Target, a hemerythrin-like domain-containing protein from Pseudomonadota: MSCLPVPAQPLSVEPLPGYDPFAGTLHSVIASELREMRDMLEKLAEVLVADEQFAYAHIEQLQSFDYLIQHTDECANLLERIAGGEDSMSAVNHVRLAEVQNRLREALTGNPDIGGKWHGFTD

Starting design, a 68-residue minibinder: MSREEIREEIRKNLRELFKEMRKLIELLKDRRGSVMSREFMEELMENISNIKRLIREILALIAELRRQ

Folding the sequences together gives this model.
């Protein structure tokens, strides 16, 4: 348990000094878009997995969908918290978001040329 | 569209989809992304919008292929 207490939070929902209200709106919109994208990726992955030839040939690419879906949801959750004014330490939230972004990069670097070649859905 | 034309369009859109997903990864590799500037966030939103459009198109093409 940490011995250093967190300073008291403001009682109002007003943003901290220096907070850009348009940035909060943009964070909220992007979070919503990321969640919708995640849902659509899940649907697409389900459809692609149902094609046995595609699934067999592209299991690594399908795993990339899973990693993207999971990490996109984490990013959307962070953006929604920032948009809601929960951020009592803006730098901490930026570090966490960057950490999620780095994990997403790492998860997808194992198969970086996904857009170059496809098998399945051929006759 | 013939079945072969639909399959070719699916392949084309899948290639574009993963190209856009790679752009997403490249945006996230940019050290400026850790600051989450307004310009970066707007580029991210445009990229996400493109990904959503491509997914929608691919799903529609797959549904059409199944009707054929």
């Amino acid at each position: 348990m940490s011995c250093l207490p967190v300073p008291a939070q403001p009682l109002s929902v007003e943003p901290l000094p220096g907070y850009d209200p348009f940035a909060g709106t943009l964070h909220s919109v992007i979070a919503s878009e990321l969640r919708e994208m995640r849902d659509m990726l899940e649907k697409l992955a389900e459809v692609l997995v149902a094609d046995e030839q595609f699934a067999y040939a592209h299991i690594e690419q399908l795993q990339s969908f899973d990693y993207l879906i999971q990490h996109t949801d984490e990013c959307a959750n962070l953006l929604e918290r920032i948009a809601g004014g929960e951020d009592s330490m803006s730098a901490v939230n930026h570090v966490r978001l960057a950490e999620v972004q780095n994990r997403l990069r790492e998860a997808l670097t194992g198969n970086p040329d996904i857009g170059g070649k496809w098998h399945g859905f051929t006759d | 569209m013939s079945r072969e034309e639909i399959r070719e369009e699916i392949r084309k859109n899948l290639r574009e989809l993963f190209k856009e997903m790679r752009k997403l990864i490249e945006l996230l590799k940019d050290r400026r992304g850790s600051v989450m500037s307004r310009e970066f966030m707007e580029e991210l939103m445009e990229n996400i919008s493109n990904i959503k459009r491509l997914i929608r198109e691919i799903l529609a093409l797959i549904a059409e292929l199944r009707r054929q």

The site is largely helical and hydrophobic, and the binder meets it with two helices joined by a loop. Initially, helix 1 touches target F65, L68 and W118, while helix 2 runs along target I30, M37, M40 and L44.

All structures and binding effects here are computed, not measured. Residues are the binder's unless marked as the target's.

## Step 1

Problem: What does R7→M + D30→Q + I48→W do to the starting design?

Solution: The predicted effect is strongly negative, so the start remains the current lead. No reliable binding arrangement emerges. Methionine cannot keep R7's salt bridge to target D123, and tryptophan may crowd I48's place against target E33, L34 and M37.

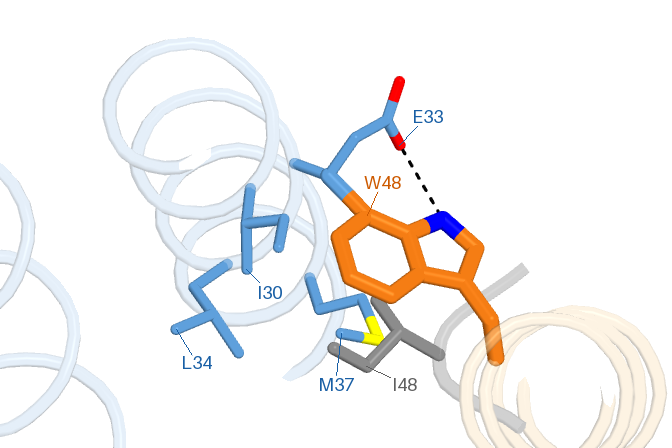
I48→W near target E33, L34 and M37, with the old side chain gray, the new orange and target residues blue. Here and below, any dashes link polar atoms that lie close in one sampled model; a bond that most other predictions lack is treated as absent in the text.

## Step 2

Problem: How does F18→D + L28→F + R32→I fare?

Solution: It comes out ahead in the prediction and becomes the current lead. The binder shifts. Position 18 trades hydrophobic packing for a hydrogen bond to target S64, position 28 moves from target Q101 to L34 and C75, and loop residue I32 reaches target L104 and A107. The new nonpolar contacts plausibly help, though no substitution is isolated.

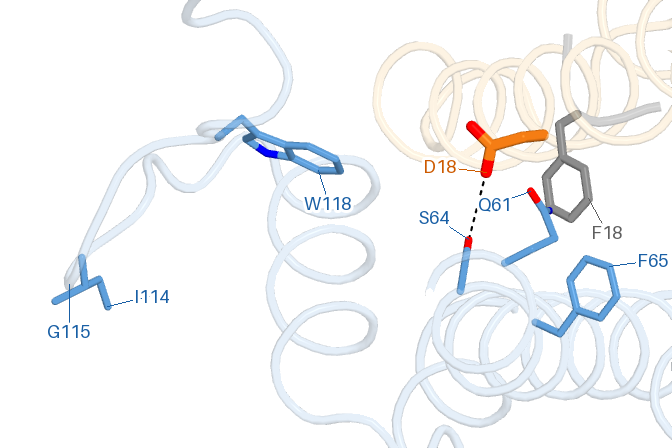
F18→D with target Q61, S64, F65 and W118.

## Step 3

Problem: What follows from R11→E + I25→M + I55→L?

Solution: It is predicted to strengthen binding and becomes the current lead. On helix 1, E11 adds a hydrogen bond to target H58 and packing against F54, while position 25 moves from target L68 and H71 to S64 and Y67. Nearby, M21 gains target S64 and F65. Position 55 keeps its partners, so a better-seated helix 1 may be responsible.

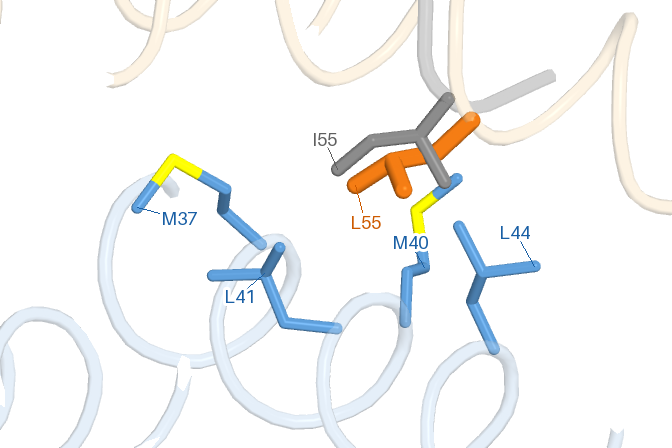
I55→L with target M40, L41 and L44.

## Step 4

Problem: Where does D18→F + V35→G + L55→I land?

Solution: It is inferior by the score and is dropped. F18 reaches target F65 and I55 keeps the same neighbors, but glycine removes the loop's V35 packing against target L78, L79, I82 and W118, a likely cost.

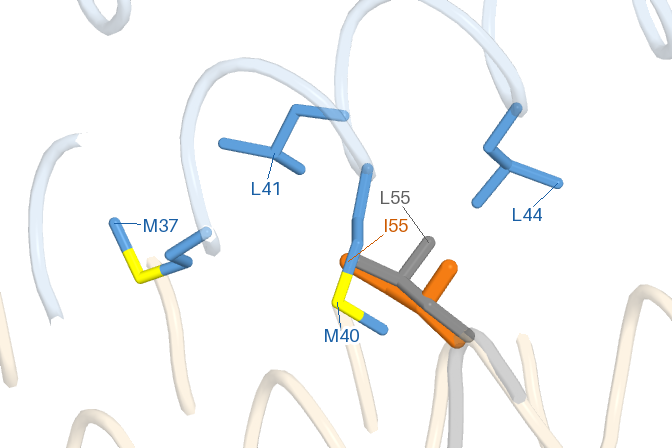
L55→I beside target M40, L41 and L44.

## Step 5

Problem: What should we expect of L17→N + M41→F + I51→W?

Solution: It comes out far behind in the prediction, with no dependable placement. On helix 2, M41 in the current lead fits among target H27, I30, L79 and F121, and I51 meets target M37. Rigid aromatic rings may not fit there.

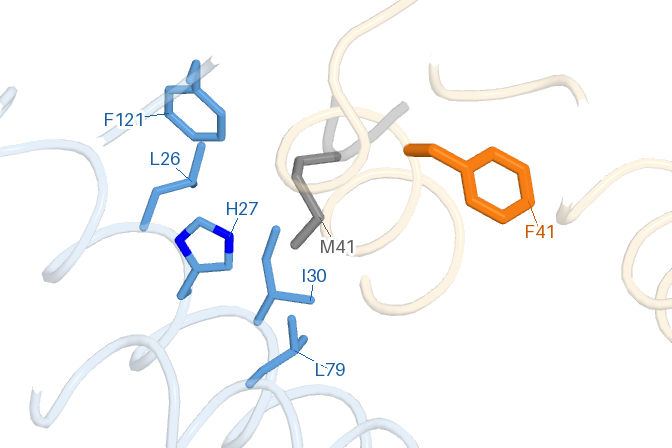
M41→F, overlaid on the earlier pose, with target H27, I30, L79 and F121.

## Step 6

Problem: Does I10→L + M36→G + M41→S help or hurt?

Solution: The predicted effect is negative. L10 still meets target F54, but G36 gives up target I82, W118, G120 and T122, and S41 packs only against target L26. Removing both methionines probably leaves hydrophobic surface uncovered.

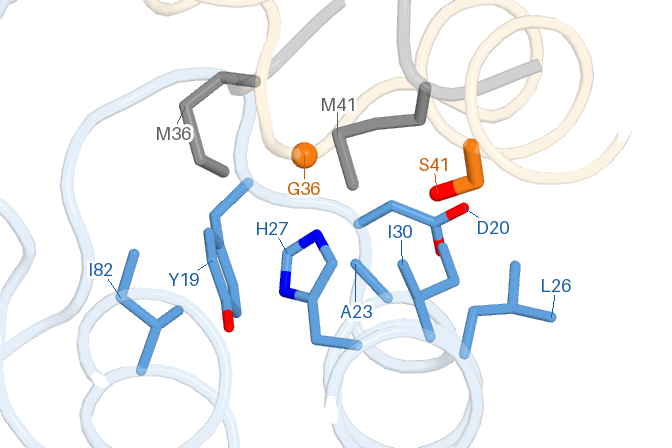
M36→G + M41→S with target L26, H27, I30 and I82.

## Step 7

Problem: How does D18→F + V35→G + M36→G compare?

Solution: It is predicted to weaken binding. Neither loop glycine holds onto the target, and the binder shifts. F18's packing against target Q61 and F65 apparently cannot compensate.

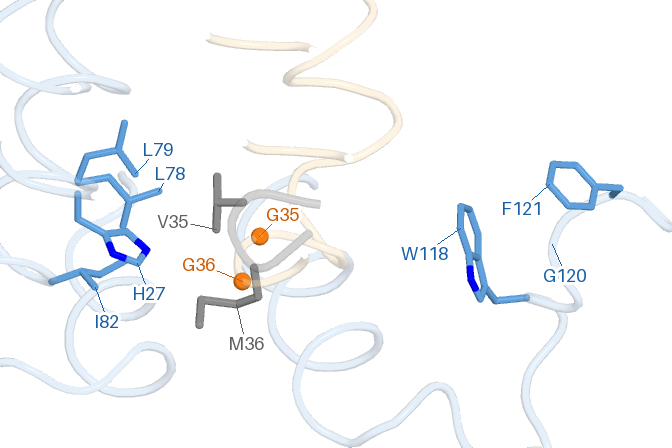
V35→G + M36→G with target L79, I82 and W118.

## Step 8

Problem: What happens with I10→W + V35→Y + R38→N?

Solution: The variant is far inferior by the score. W10 adds target L48 and H58, but Y35 leaves valine's hydrophobic pocket and N38 loses the salt bridge to target D20. Tyrosine may be too large for that pocket.

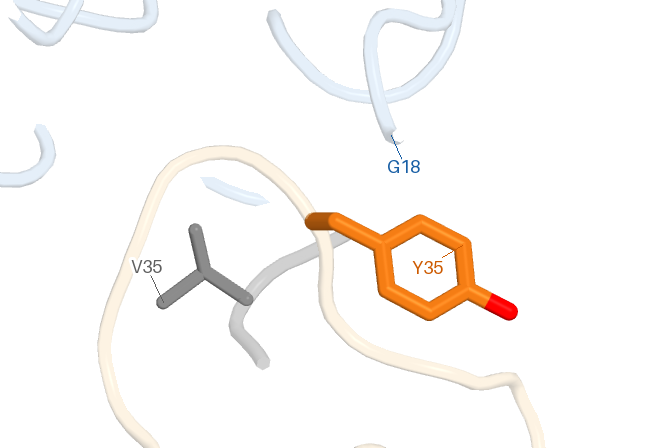
V35→Y near target G18, with the old binder overlaid on the new pose.

## Step 9

Problem: Which way does L17→K + I32→S + L44→Y go?

Solution: It comes out behind in the prediction. K17 hydrogen-bonds to target Q61 and Y44 adds target L34. However, small, polar S32 abandons target C75, R103 and L104, which may outweigh those gains.

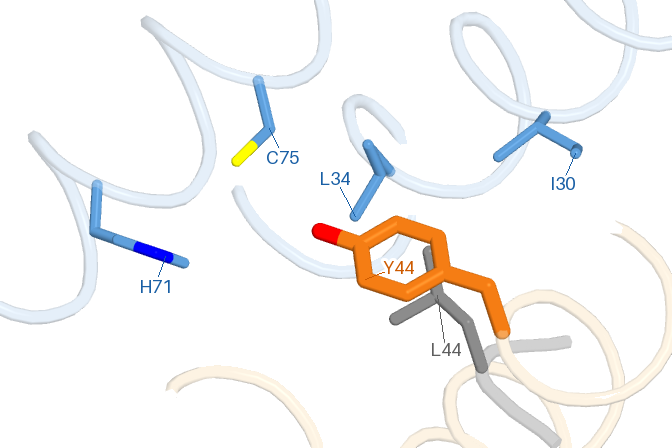
L44→Y with target I30 and L34.

## Step 10

Problem: What does R38→V + L44→I + L55→Y, all on helix 2, bring?

Solution: Binding is predicted to weaken. V38 cannot pair with target D20, I44 only grazes target I30, and Y55 loses target L41. Both charge and shape probably contribute.

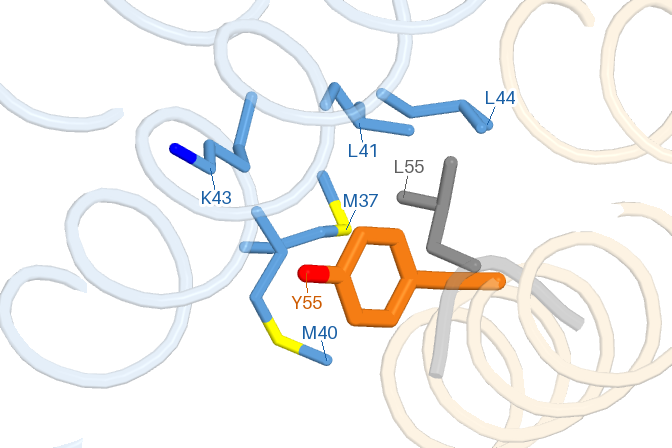
L55→Y with target M40, L41 and L44.

## Step 11

Problem: How about D18→H + M21→V + G33→M?

Solution: The predicted effect is negative. H18 rests against target Q61 and M33 against target A107. The shorter V21 keeps target F65 and L68 but loses Q61 and S64, suggesting that methionine's reach matters.

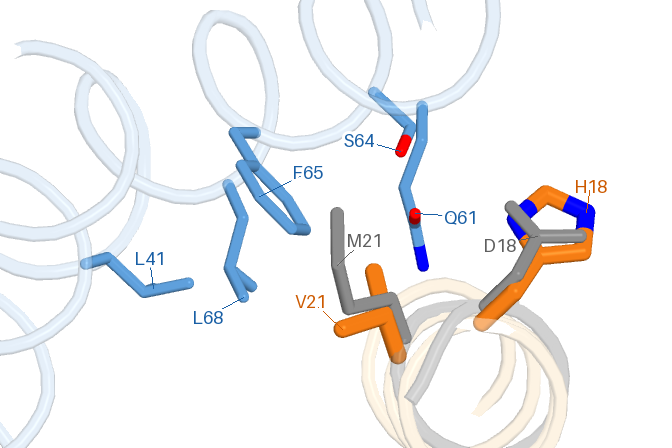
D18→H + M21→V with target Q61, S64, F65 and L68.

## Step 12

Problem: Where does E11→F + I32→V + L55→Q rank?

Solution: It is predicted to weaken binding greatly. F11 loses the hydrogen bond to target H58, and V32 moves to target V92. Q55 hydrogen-bonds to the backbone of target M37 but leaves L41 and L44, a patch that probably disfavors a polar amide.

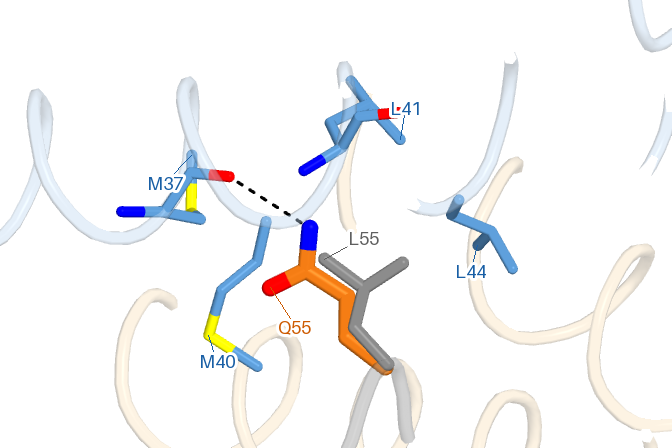
L55→Q with target M37, M40, L41 and L44.

## Step 13

Problem: What comes of K29→R + M45→V + K52→G?

Solution: It is about level by the score, and the current lead stays. R29 keeps the backbone hydrogen bond to target R103, and V45 still meets target I30. G52 loses salt bridges to target E33 and E36, suggesting that they contribute little.

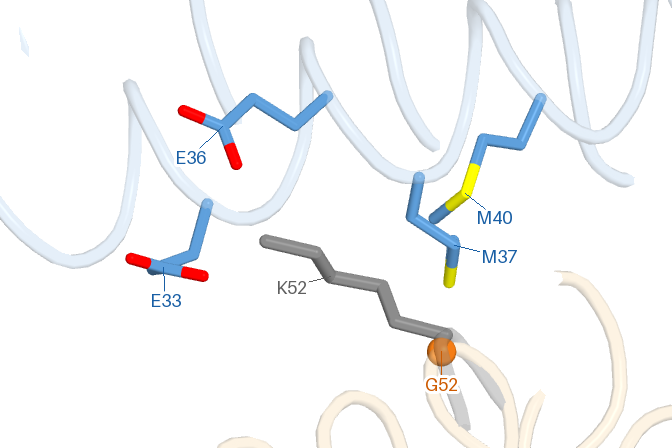
K52→G with target E33, E36 and M40.

## Step 14

Problem: How does E11→W + I48→W + L55→V perform?

Solution: The predicted effect is strongly negative. W11 lacks the hydrogen bond to target H58, W48 moves off target L34 toward E36 and M40, and V55 loses target L41. As in step 1, tryptophan at 48 is suspect, though never tested alone.

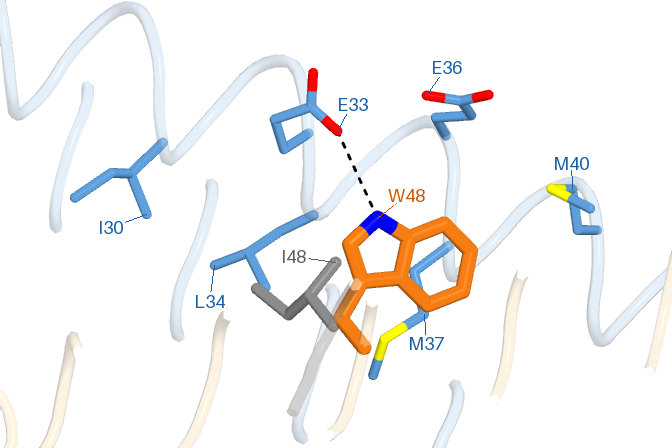
I48→W with target E33, L34, E36 and M40.

## Step 15

Problem: What is the effect of R7→K + V35→G + M36→G?

Solution: It is inferior by the score. In the current lead, R7 forms a salt bridge with target D51 and a hydrogen bond with target Q53. Lysine keeps neither, despite its charge, and the glycines again strip away loop packing.

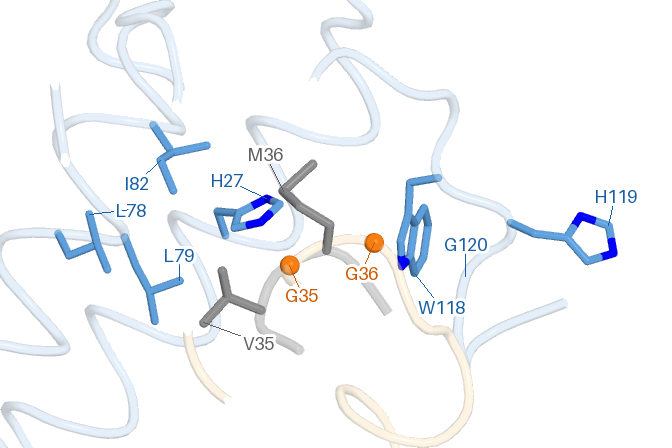
V35→G + M36→G beside target H27, I82 and W118.

## Step 16

Problem: Does R38→M + M41→D + I58→V gain or lose ground?

Solution: It comes out behind in the prediction. V58 retains target L44, but M38 loses the salt bridge to target D20. D41 hydrogen-bonds to target H27 while leaving L79 and F121, nonpolar neighbors that presumably suit a charge poorly.

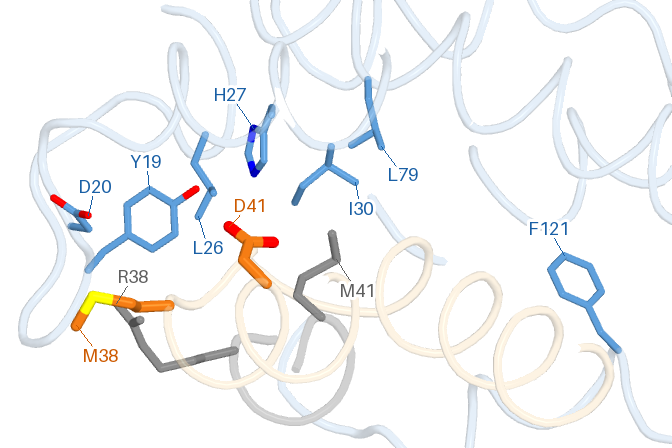
R38→M + M41→D with target D20, H27, L79 and F121.

## Step 17

Problem: What would you guess for L24→F + K29→R + G33→S?

Solution: The predicted effect is roughly neutral, so the current lead stands. F24 adds target L34, H71, T72 and C75, R29 forms a salt bridge with target E99, and S33 stays peripheral. Losses elsewhere, including F28's contact with target L68, may cancel the gains.

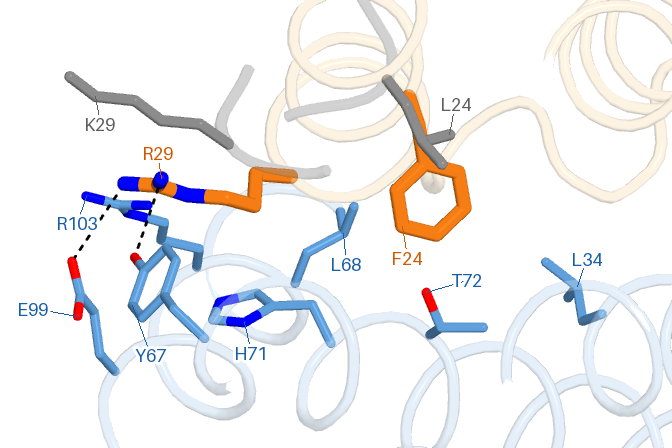
L24→F + K29→R with target Y67, H71, T72 and E99.

## What the target wants

The best design overall comes from step 3 and carries F18→D + L28→F + R32→I together with R11→E + I25→M + I55→L: MSREEIREEIEKNLRELDKEMRKLMELFKDRIGSVMSREFMEELMENISNIKRLLREILALIAELRRQ

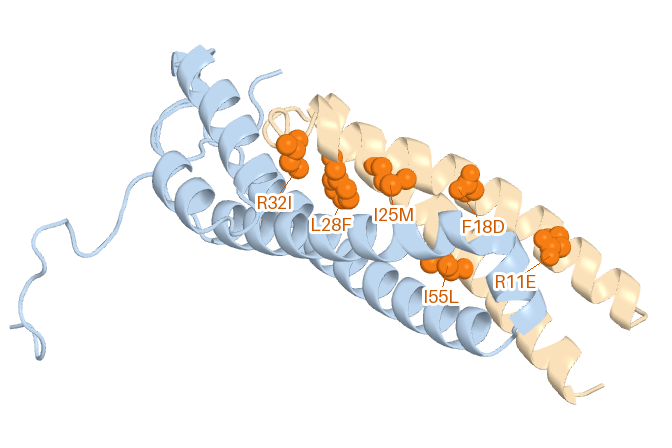
The final complex, with the target pale blue, the binder pale orange and substituted side chains as orange spheres.

Because substitutions come in groups, preferences at single positions are inferences. On helix 1, the predictions favor polar partners for target D51 and H58 (R7 and E11), a long, flexible M21, and an aromatic F28 against target L68, H71, T72 and C75.

Around the loop, they favor hydrophobic I32, V35 and M36, followed by a positive R38 facing target D20. Along helix 2, they favor medium-sized nonpolar side chains, with M41, I48 and L55 covering the target stretch from H27 to L44. K52's salt bridges appear dispensable.

The predictions disfavor glycine at 35 and 36, polar residues at 32, 41 and 55, and bulky aromatics at 35, 41, 48, 51 and 55. Fitting the existing hydrophobic surface seems to matter more than adding bulk.